# Substitutions in a minibinder against a SnoaL-like polyketide cyclase

Target, a SnoaL-like polyketide cyclase from Actinomycetes: MSPEENKAIVANYLEQAWGKGDWAVAEEVVADDVVFHDQIREGDLPAGREGMREAMRRISTGLPDFTMDVHELIAEGDFVVIRWSSTGTHNGFFNGFPATGRSVTLESISIVRLKDGRIVEGWQEADQFGAARQLGMLPKGNMPKPMAWLVVKGIRLKDRLSRRGRTA

Starting binder, 71 residues: MNEEAREEVMSLRFLLRNALRLPSKKSREYVVDFLEPQFQKVREEFGDDPDVDDIYYKEFRRLEREVLNPR

Folding the sequences together gives this model.
Amino acid sequence: MSPEENKAIVANYLEQAWGKGDWAVAEEVVADDVVFHDQIREGDLPAGREGMREAMRRISTGLPDFTMDVHELIAEGDFVVIRWSSTGTHNGFFNGFPATGRSVTLESISIVRLKDGRIVEGWQEADQFGAARQLGMLPKGNMPKPMAWLVVKGIRLKDRLSRRGRTA
Amino acid sequence: MNEEAREEVMSLRFLLRNALRLPSKKSREYVVDFLEPQFQKVREEFGDDPDVDDIYYKEFRRLEREVLNPR
């Protein structure tokens, strides 16, 4: 497939699956045995396409108002580079932290490889530390240290209560 | 060393290595330009950890030179 065809496949996939939650497109264009190498970083995600579904479910839980903005698609050979950001309000459990109520923007870059019109391999890096700073979990920047510690303590207490249930 | 810092450095390095598969210098520069600030944040948080400096300094700078000036 041409780089232009690969770009169009990736653009449609991002819009339909990640933008609209329509997984039928992902089942067509993402290989069942796809390797997303960033899944090692996430730990216990399932292999293949199921890992991608679980990752999206985790985002929907933590950022129910999640939106994605694609800033650049660069197609070369069998690869597409994707520069994108996502924005949401941290209203649920996300990345092991309970809700903070803060707006967060996550800047990300992905590289995917296609074979015969299907995504077979992918790599992603997100600005995890930038997002953590926005949520007050890494208290460098403009927040005073004692105040940031109170926010972190509040997050961890809420996480414990949510995990154990409040009526037990 | 904080396990999250180690994993972030390894992820940055791994993505950078895959950028070498991109044929054009412009595309490789685009990826490097995104990753450089991410490394700076890791260094700001954990820069006194010798494993972070050893792994990242040697690997990222070597790969960066290769990506930007292949051969």
């Amino acid at each position: 497939m041409s780089p232009e065809e690969n770009k169009a496949i990736v653009a449609n996939y991002l819009e339909q699956a990640w933008g609209k939650g329509d997984w039928a497109v992902a089942e067509e264009v993402v290989a069942d045995d796809v390797v997303f190498h960033d899944q090692i970083r996430e730990g216990d995600l399932p292999a293949g396409r199921e890992g991608m579904r679980e990752a999206m479910r985790r985002i929907s839980t933590g950022l129910p108002d999640f939106t994605m903005d694609v800033h650049e698609l660069i197609a070369e050979g069998d690869f597409v580079v994707i520069r994108w950001s996502s924005t949401g309000t941290h209203n649920g459990f996300f990345n092991g932290f309970p809700a903070t109520g803060r707006s967060v923007t996550l800047e990300s870059i992905s590289i995917v490889r296609l074979k015969d019109g299907r995504i077979v391999e992918g790599w992603q890096e997100a600005d995890q530390f930038g997002a953590a700073r926005q949520l007050g979990m890494l208290p460098k920047g403009n927040m005073p240290k004692p105040m940031a510690w109170l926010v972190v303590k509040g997050i961890r207490l809420k996480d414990r209560l949510s995990r154990r249930g409040r009526t037990a | 060393m904080n396990e999250e810092a180690r994993e972030e450095v390894m992820s940055l390095r791994f993505l950078l290595r895959n950028a070498l598969r991109l044929p054009s210098k412009k595309s490789r520069e685009y990826v490097v330009d995104f990753l450089e600030p991410q490394f700076q944040k890791v260094r700001e948080e954990f820069g006194d950890d010798p494993d972070v400096d050893d792994i990242y300094y040697k690997e990222f700078r070597r790969l960066e030179r290769e990506v930007l000036n292949p051969r």

The site centers on target strands carrying hydrophobic F79, V81, I109, I111 and W123, along with charged E76, R83 and E125. Target D127 lies in a loop, and F129 and R133 in a helix. The binder engages the site through two helices and the loops following them.

All structures and effects on binding described here come from computational prediction, not measurement. Each variant is compared with the parent sequence, the best design up to that point. Substitutions are always in the binder.

## 1. Variant P23D/S24T

In the loop between the binder's helices, P23 rests against target E76, and S24 hydrogen-bonds to it through both backbone and side chain. The variant is predicted to impair binding severely. It has no reliable pose, but an aspartate beside target E76 could cause repulsion.

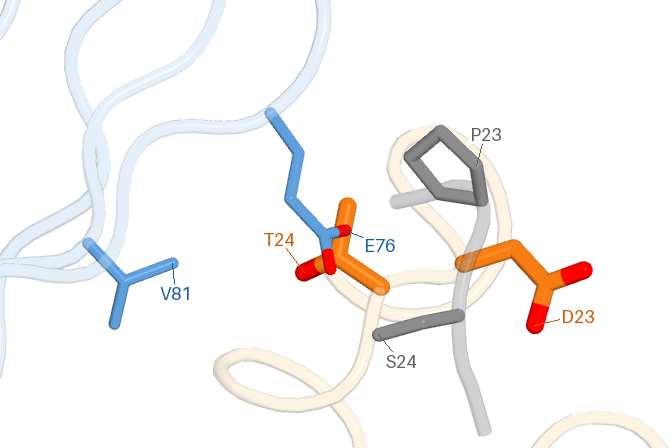
P23D and S24T overlaid on the parent's pose near target E76 and V81, with old side chains gray, new ones orange and target residues blue. Throughout, dashed lines are the polar contacts of just the one model drawn; the description keeps to bonds found in a majority of the models.

## 2. Variant S24D/V31R/E45S/F46Y

Binder S24 hydrogen-bonds to target E76, and V31 in helix 2 touches target I109. Binder E45 and F46 contact target F129, with E45 also pairing with target R133. Predicted binding is much weaker. The binder cannot be placed with confidence; plausible liabilities include an acid facing another acid and an arginine on a hydrophobic patch.

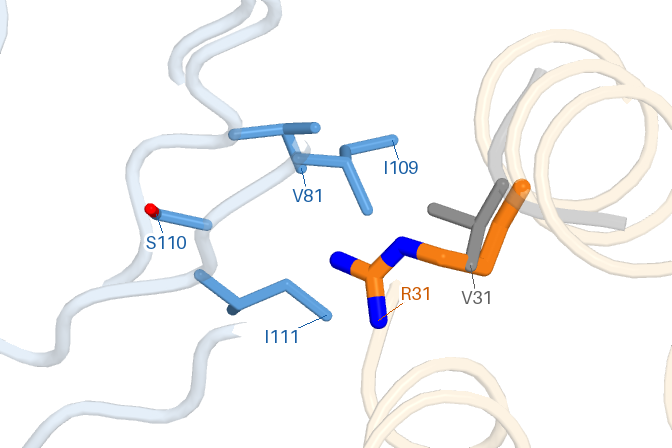
V31R overlaid on the parent's pose near target V81, I109 and I111.

## 3. Variant F34R/K41R

In helix 2, F34 lies across target R83, E107, S108 and I109, while K41 contacts target F129 and forms a salt bridge with target D127. The pair is predicted to destabilize the complex. R41 keeps the bridge but leaves target F129. R34 covers less of the strands and approaches target R83, where like charges probably repel.

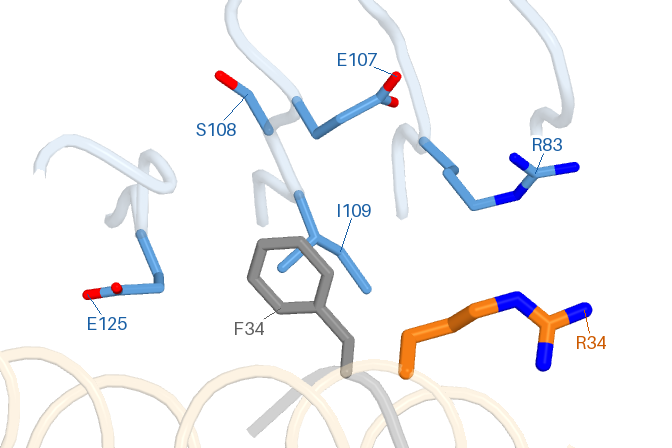
F34R beside target R83, E107, S108 and I109.

## 4. Variant S27A

S27, in helix 2, hydrogen-bonds to target E76. This substitution is predicted to impair binding sharply. No dependable pose emerges. Alanine lacks the hydroxyl, which may help position the binder in this parent sequence.

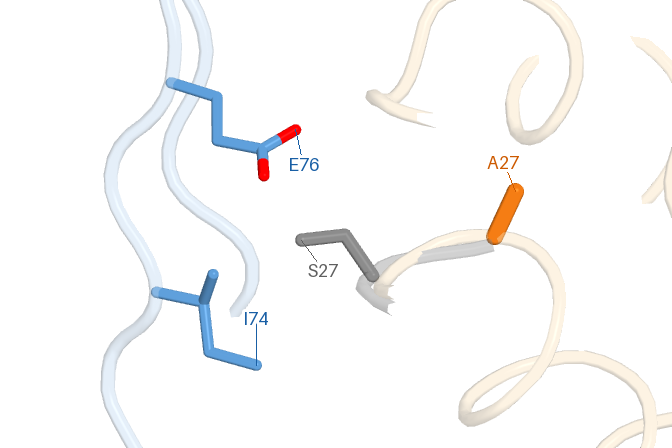
S27A overlaid on the parent's pose near target I74 and E76.

## 5. Variant E8W/L22R

E8, in helix 1, touches target F129 and lies near the like-charged target E125. Loop residue L22 sits on target F79 and V81. Predicted binding is far weaker, and the pose is unresolved. Tryptophan may crowd its surroundings, or arginine may suit leucine's nonpolar site poorly.

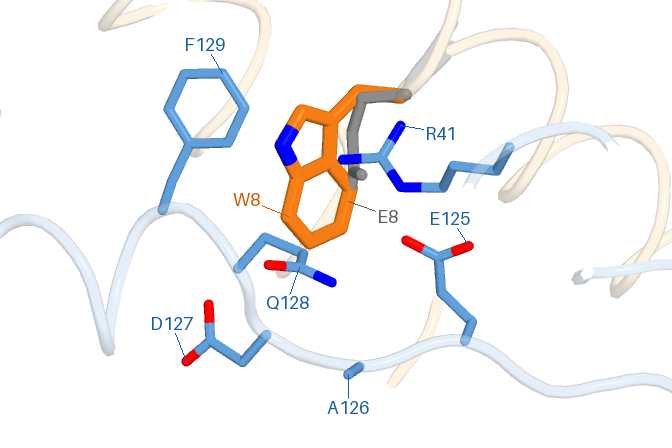
E8W overlaid on the parent's pose near target E125, D127 and F129.

## 6. Variant F14Y/L15M

In helix 1, F14 contacts target H37 and W123, and L15 contacts target I111, W123 and E125. Together the substitutions are predicted to improve binding. Y14 adds a hydrogen bond to target H37 and a contact with target R41, while M15 extends to target I109 and S110. Binder K41 and E45 also gain packing against target R133. The added hydroxyl and the flexible methionine could each contribute. This variant becomes the parent sequence.

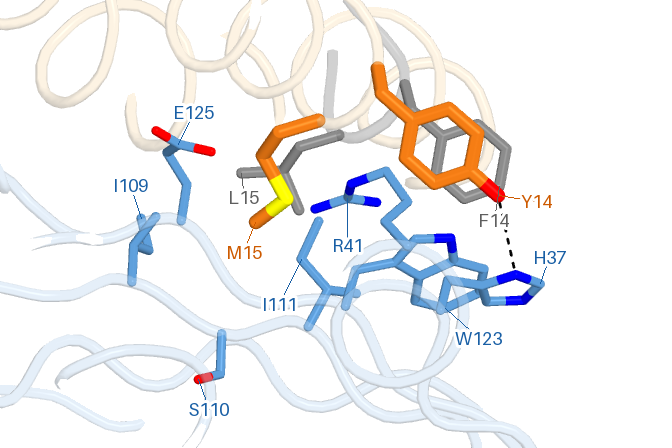
F14Y and L15M among target H37, R41, I109, I111 and W123.

## 7. Variant S11Q/A19K/V42W/F46I

In helix 1, S11 hydrogen-bonds to target E125 and A19 grazes target I111. Binder V42 and F46 both contact target F129. The combination is predicted to destabilize the complex greatly. No credible pose is found, though three larger side chains might well overfill the interface.

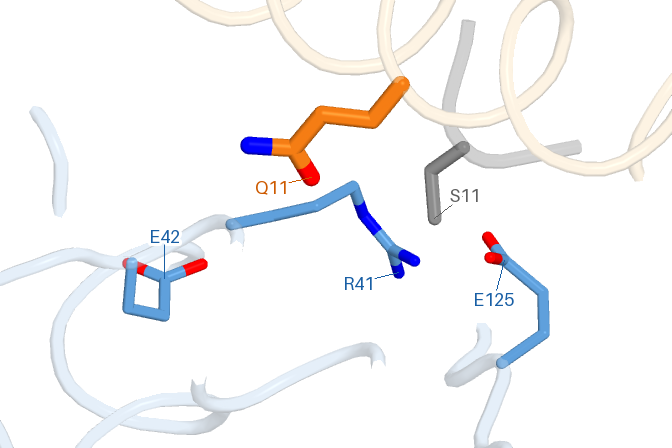
S11Q overlaid on the parent's pose near target R41, E42 and E125.

## 8. Variant E8D/N18S/Y30N/E45Q

Binder E8 touches target F129, and N18 hydrogen-bonds to target W123. Y30 spans target E72, I74, R83 and I109, hydrogen-bonding to the arginine, while E45 forms a salt bridge with target R133. Predicted binding is much weaker. Placement is uncertain, but shortening three side chains and neutralizing the fourth may remove too much packing and charge pairing.

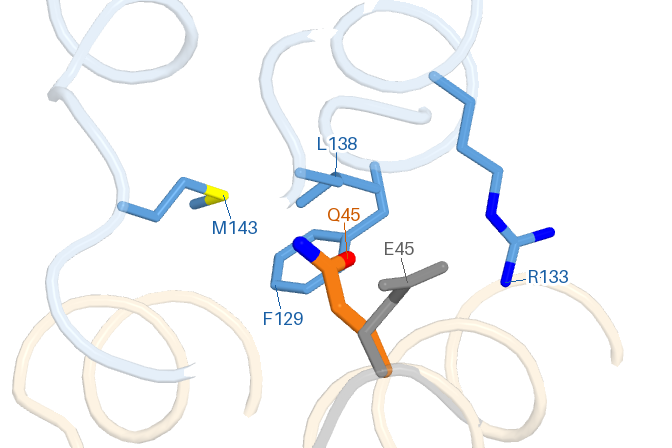
E45Q overlaid on the parent's pose near target F129, R133 and L138.

## 9. Variant K41R/E44Q

Binder K41 pairs with target D127 and packs against target F129, G130 and R133. Nearby, E44 forms a salt bridge with target R133. These changes are predicted to impair binding. R41 retains only target D127 and F129, Q44 loses the bridge, and binder E45 loses packing with target R133 and L138. Reduced engagement of target R133 is a likely cause.

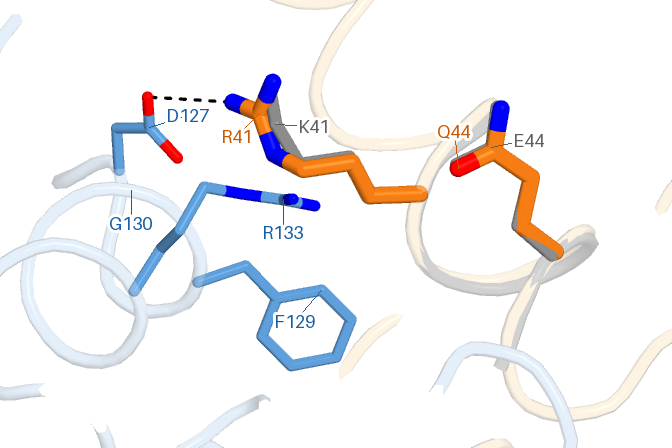
K41R and E44Q near target D127, F129 and R133, with the old binder overlaid on the new pose.

## 10. Variant N18V

N18, in helix 1, packs against target W123 and hydrogen-bonds to it. Predicted binding is stronger with valine. V18 contacts both target I111 and W123, binder Y14 now hydrogen-bonds to that tryptophan, and M15 reaches target Q124. A nonpolar side chain appears to suit this patch, with tyrosine supplying the polar partner. N18V joins the parent sequence.

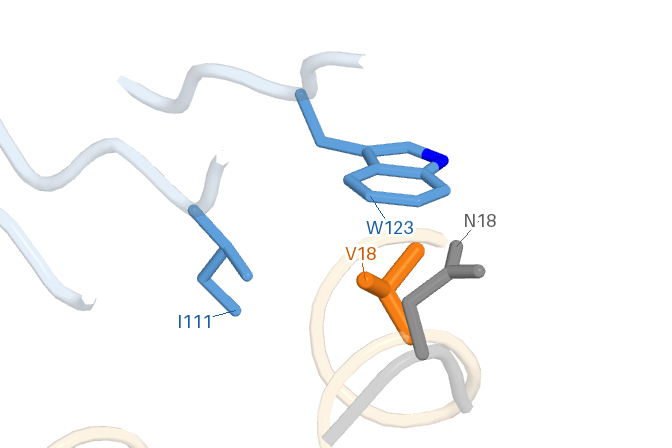
N18V beside target I111 and W123.

## 11. Variant E3D/P23K/V42Y/E45K

Binder E3 has no persistent contact, P23 touches target E76, and V42 touches target F129. E45 contacts target F129 and P139 and pairs with target R133. The variant is predicted to destabilize the complex. The pose shifts, with K23 hydrogen-bonding through its backbone to target E76 and Y42 to the backbone of target F129. These bonds apparently do not offset the lost salt bridge at position 45 and the reduced packing of binder K41.

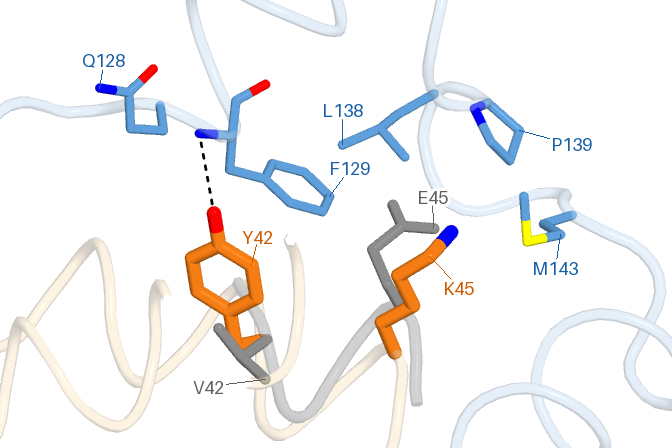
V42Y and E45K near target F129 and P139, with the old binder overlaid on the new pose.

## 12. Variant F34N/K41R

Binder F34 covers target R83 and E107 through I109, and K41 pairs with target D127. Predicted binding is far weaker. In a shifted pose, R41 keeps its salt bridge, but N34 touches only target I109. Losing the broad aromatic face probably matters, although both replacements of F34 so far are accompanied by K41R.

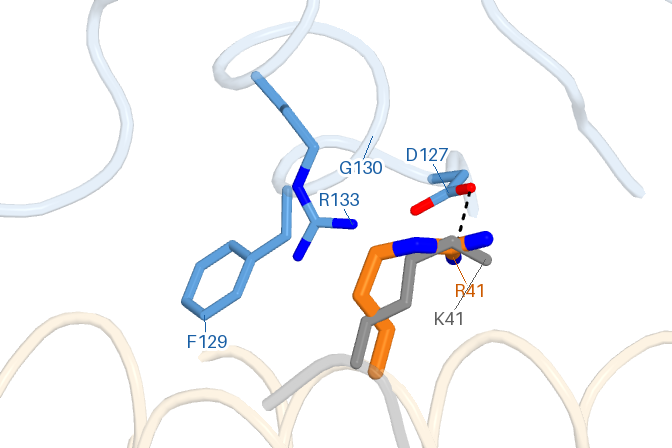
K41R beside target D127, F129, G130 and R133.

## 13. Variant E7W/V31F

E7, in helix 1, makes no lasting contact, whereas V31 sits against target I109. The pair is predicted to impair binding strongly. W7 only brushes target I40. F31 reaches target I109 and I111, but the binder moves, separating its Y30 from target I109 and its K41 from target G130. The ring may be too large for valine's space.

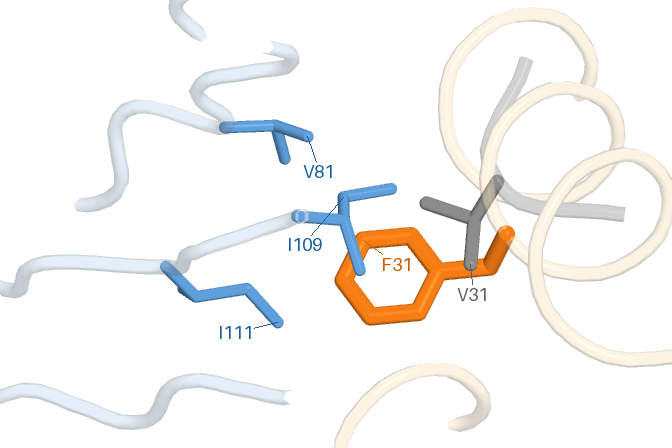
V31F beside target V81, I109 and I111.

## 14. Variant Y14H/E45S

Binder Y14 contacts target H37 and W123, hydrogen-bonding to the latter, and E45 pairs with target R133. Predicted binding is weaker. H14 preserves tyrosine's contacts, whereas S45 touches only target F129. The missing salt bridge is a plausible explanation, though binder R21, L22 and K41 also lose some packing.

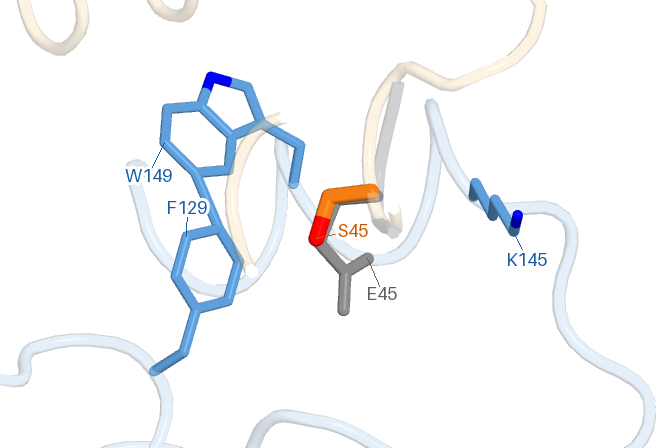
E45S near target F129, K145 and W149, with the old binder overlaid on the new pose.

## 15. Variant E4D/A5F/R21E/K41F

Binder E4 grazes target F129, and A5 has no regular partner. R21 contacts target F79 and W123 and pairs with target E121 near target R113, while K41 pairs with target D127. The set is predicted to destabilize the complex severely. The pose changes, leaving E21 on target F79 alone and F41 on target F129 alone. Loss of both salt bridges and of the bond from binder Y14 to target W123 may contribute.

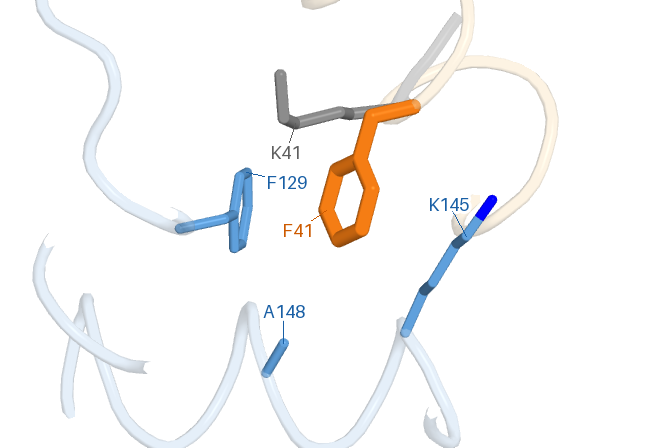
K41F near target F129, K145 and A148, with the old binder overlaid on the new pose.

## 16. Variant R21K/S27A/Y30L/F46Y

Binder R21 contacts target F79 and W123 and pairs with target E121, close to the like-charged target R113. S27 hydrogen-bonds to target E76, Y30 spans target E72, I74, R83 and I109, and F46 touches target F129. The combination is predicted to improve binding.

K21 keeps the aromatic contacts, shedding both the salt bridge and the close approach to target R113. A27 lightly touches target I74, E76 and V81. L30 retains all of tyrosine's partners except target I109, Y46 stays on target F129, and binder K26 gains target I74. The contacts do not clearly explain the gain. S27A, very damaging alone in variant 4, is tolerated here, so its effect appears to depend on the surrounding sequence. All four substitutions are kept.

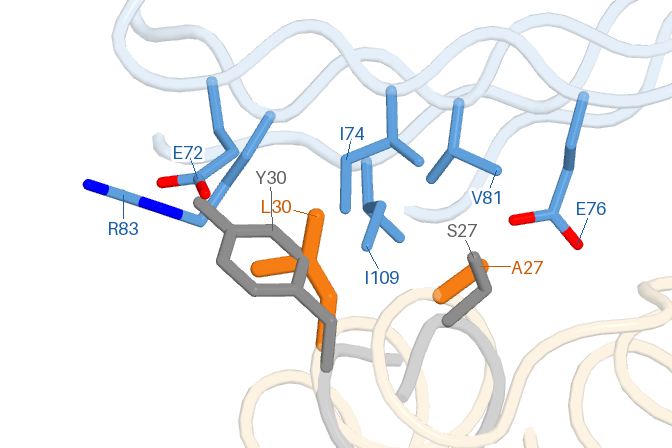
S27A and Y30L among target E72, I74, E76, V81 and R83.

## Final design

Variant 16 is the best overall, carrying F14Y, L15M, N18V, R21K, S27A, Y30L and F46Y. Its interface is modelled with confidence, and its predicted binding is much stronger than that of the starting binder.

Final sequence: MNEEAREEVMSLRYMLRVALKLPSKKARELVVDFLEPQFQKVREEYGDDPDVDDIYYKEFRRLEREVLNPR

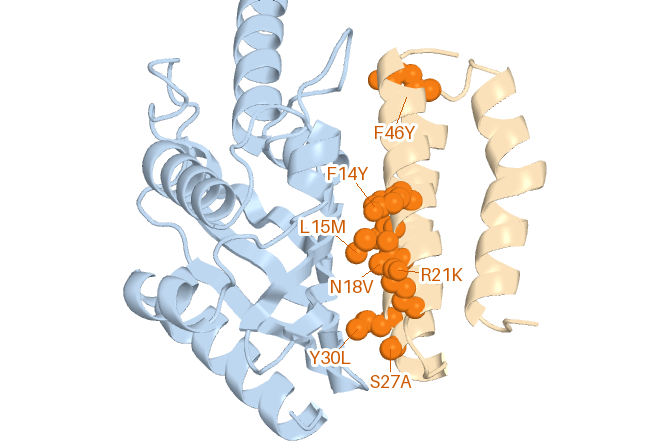
The final complex, with the target pale blue, the binder pale orange and side chains that differ from the start as orange spheres.

## What the predictions favor

On the target's strands, the predictions favor moderately sized nonpolar side chains at binder positions 15, 18, 22 and 31, covering target F79, V81, I109, I111 and W123. Valine at 18 is the only gain traced to a single substitution. Aromatic binder residues suit the neighboring surfaces: Y14 against target W123, F34 across target R83 and I109, and Y46 on target F129.

The favored polar contacts are hydrogen bonds from binder S11 to target E125 and binder S24 to target E76. Salt bridges join binder K41 to target D127, and binder E44 and E45 to target R133.

The predictions disfavor acids near target E76, arginine at binder positions 22, 31 or 34, added bulk at 31 or 42, replacement of K41, and loss of the acid at 44 or 45. These cautions rest on combined substitutions, so individual costs remain uncertain. Removing the hydroxyl at 27 is supported only in the context of the final sequence.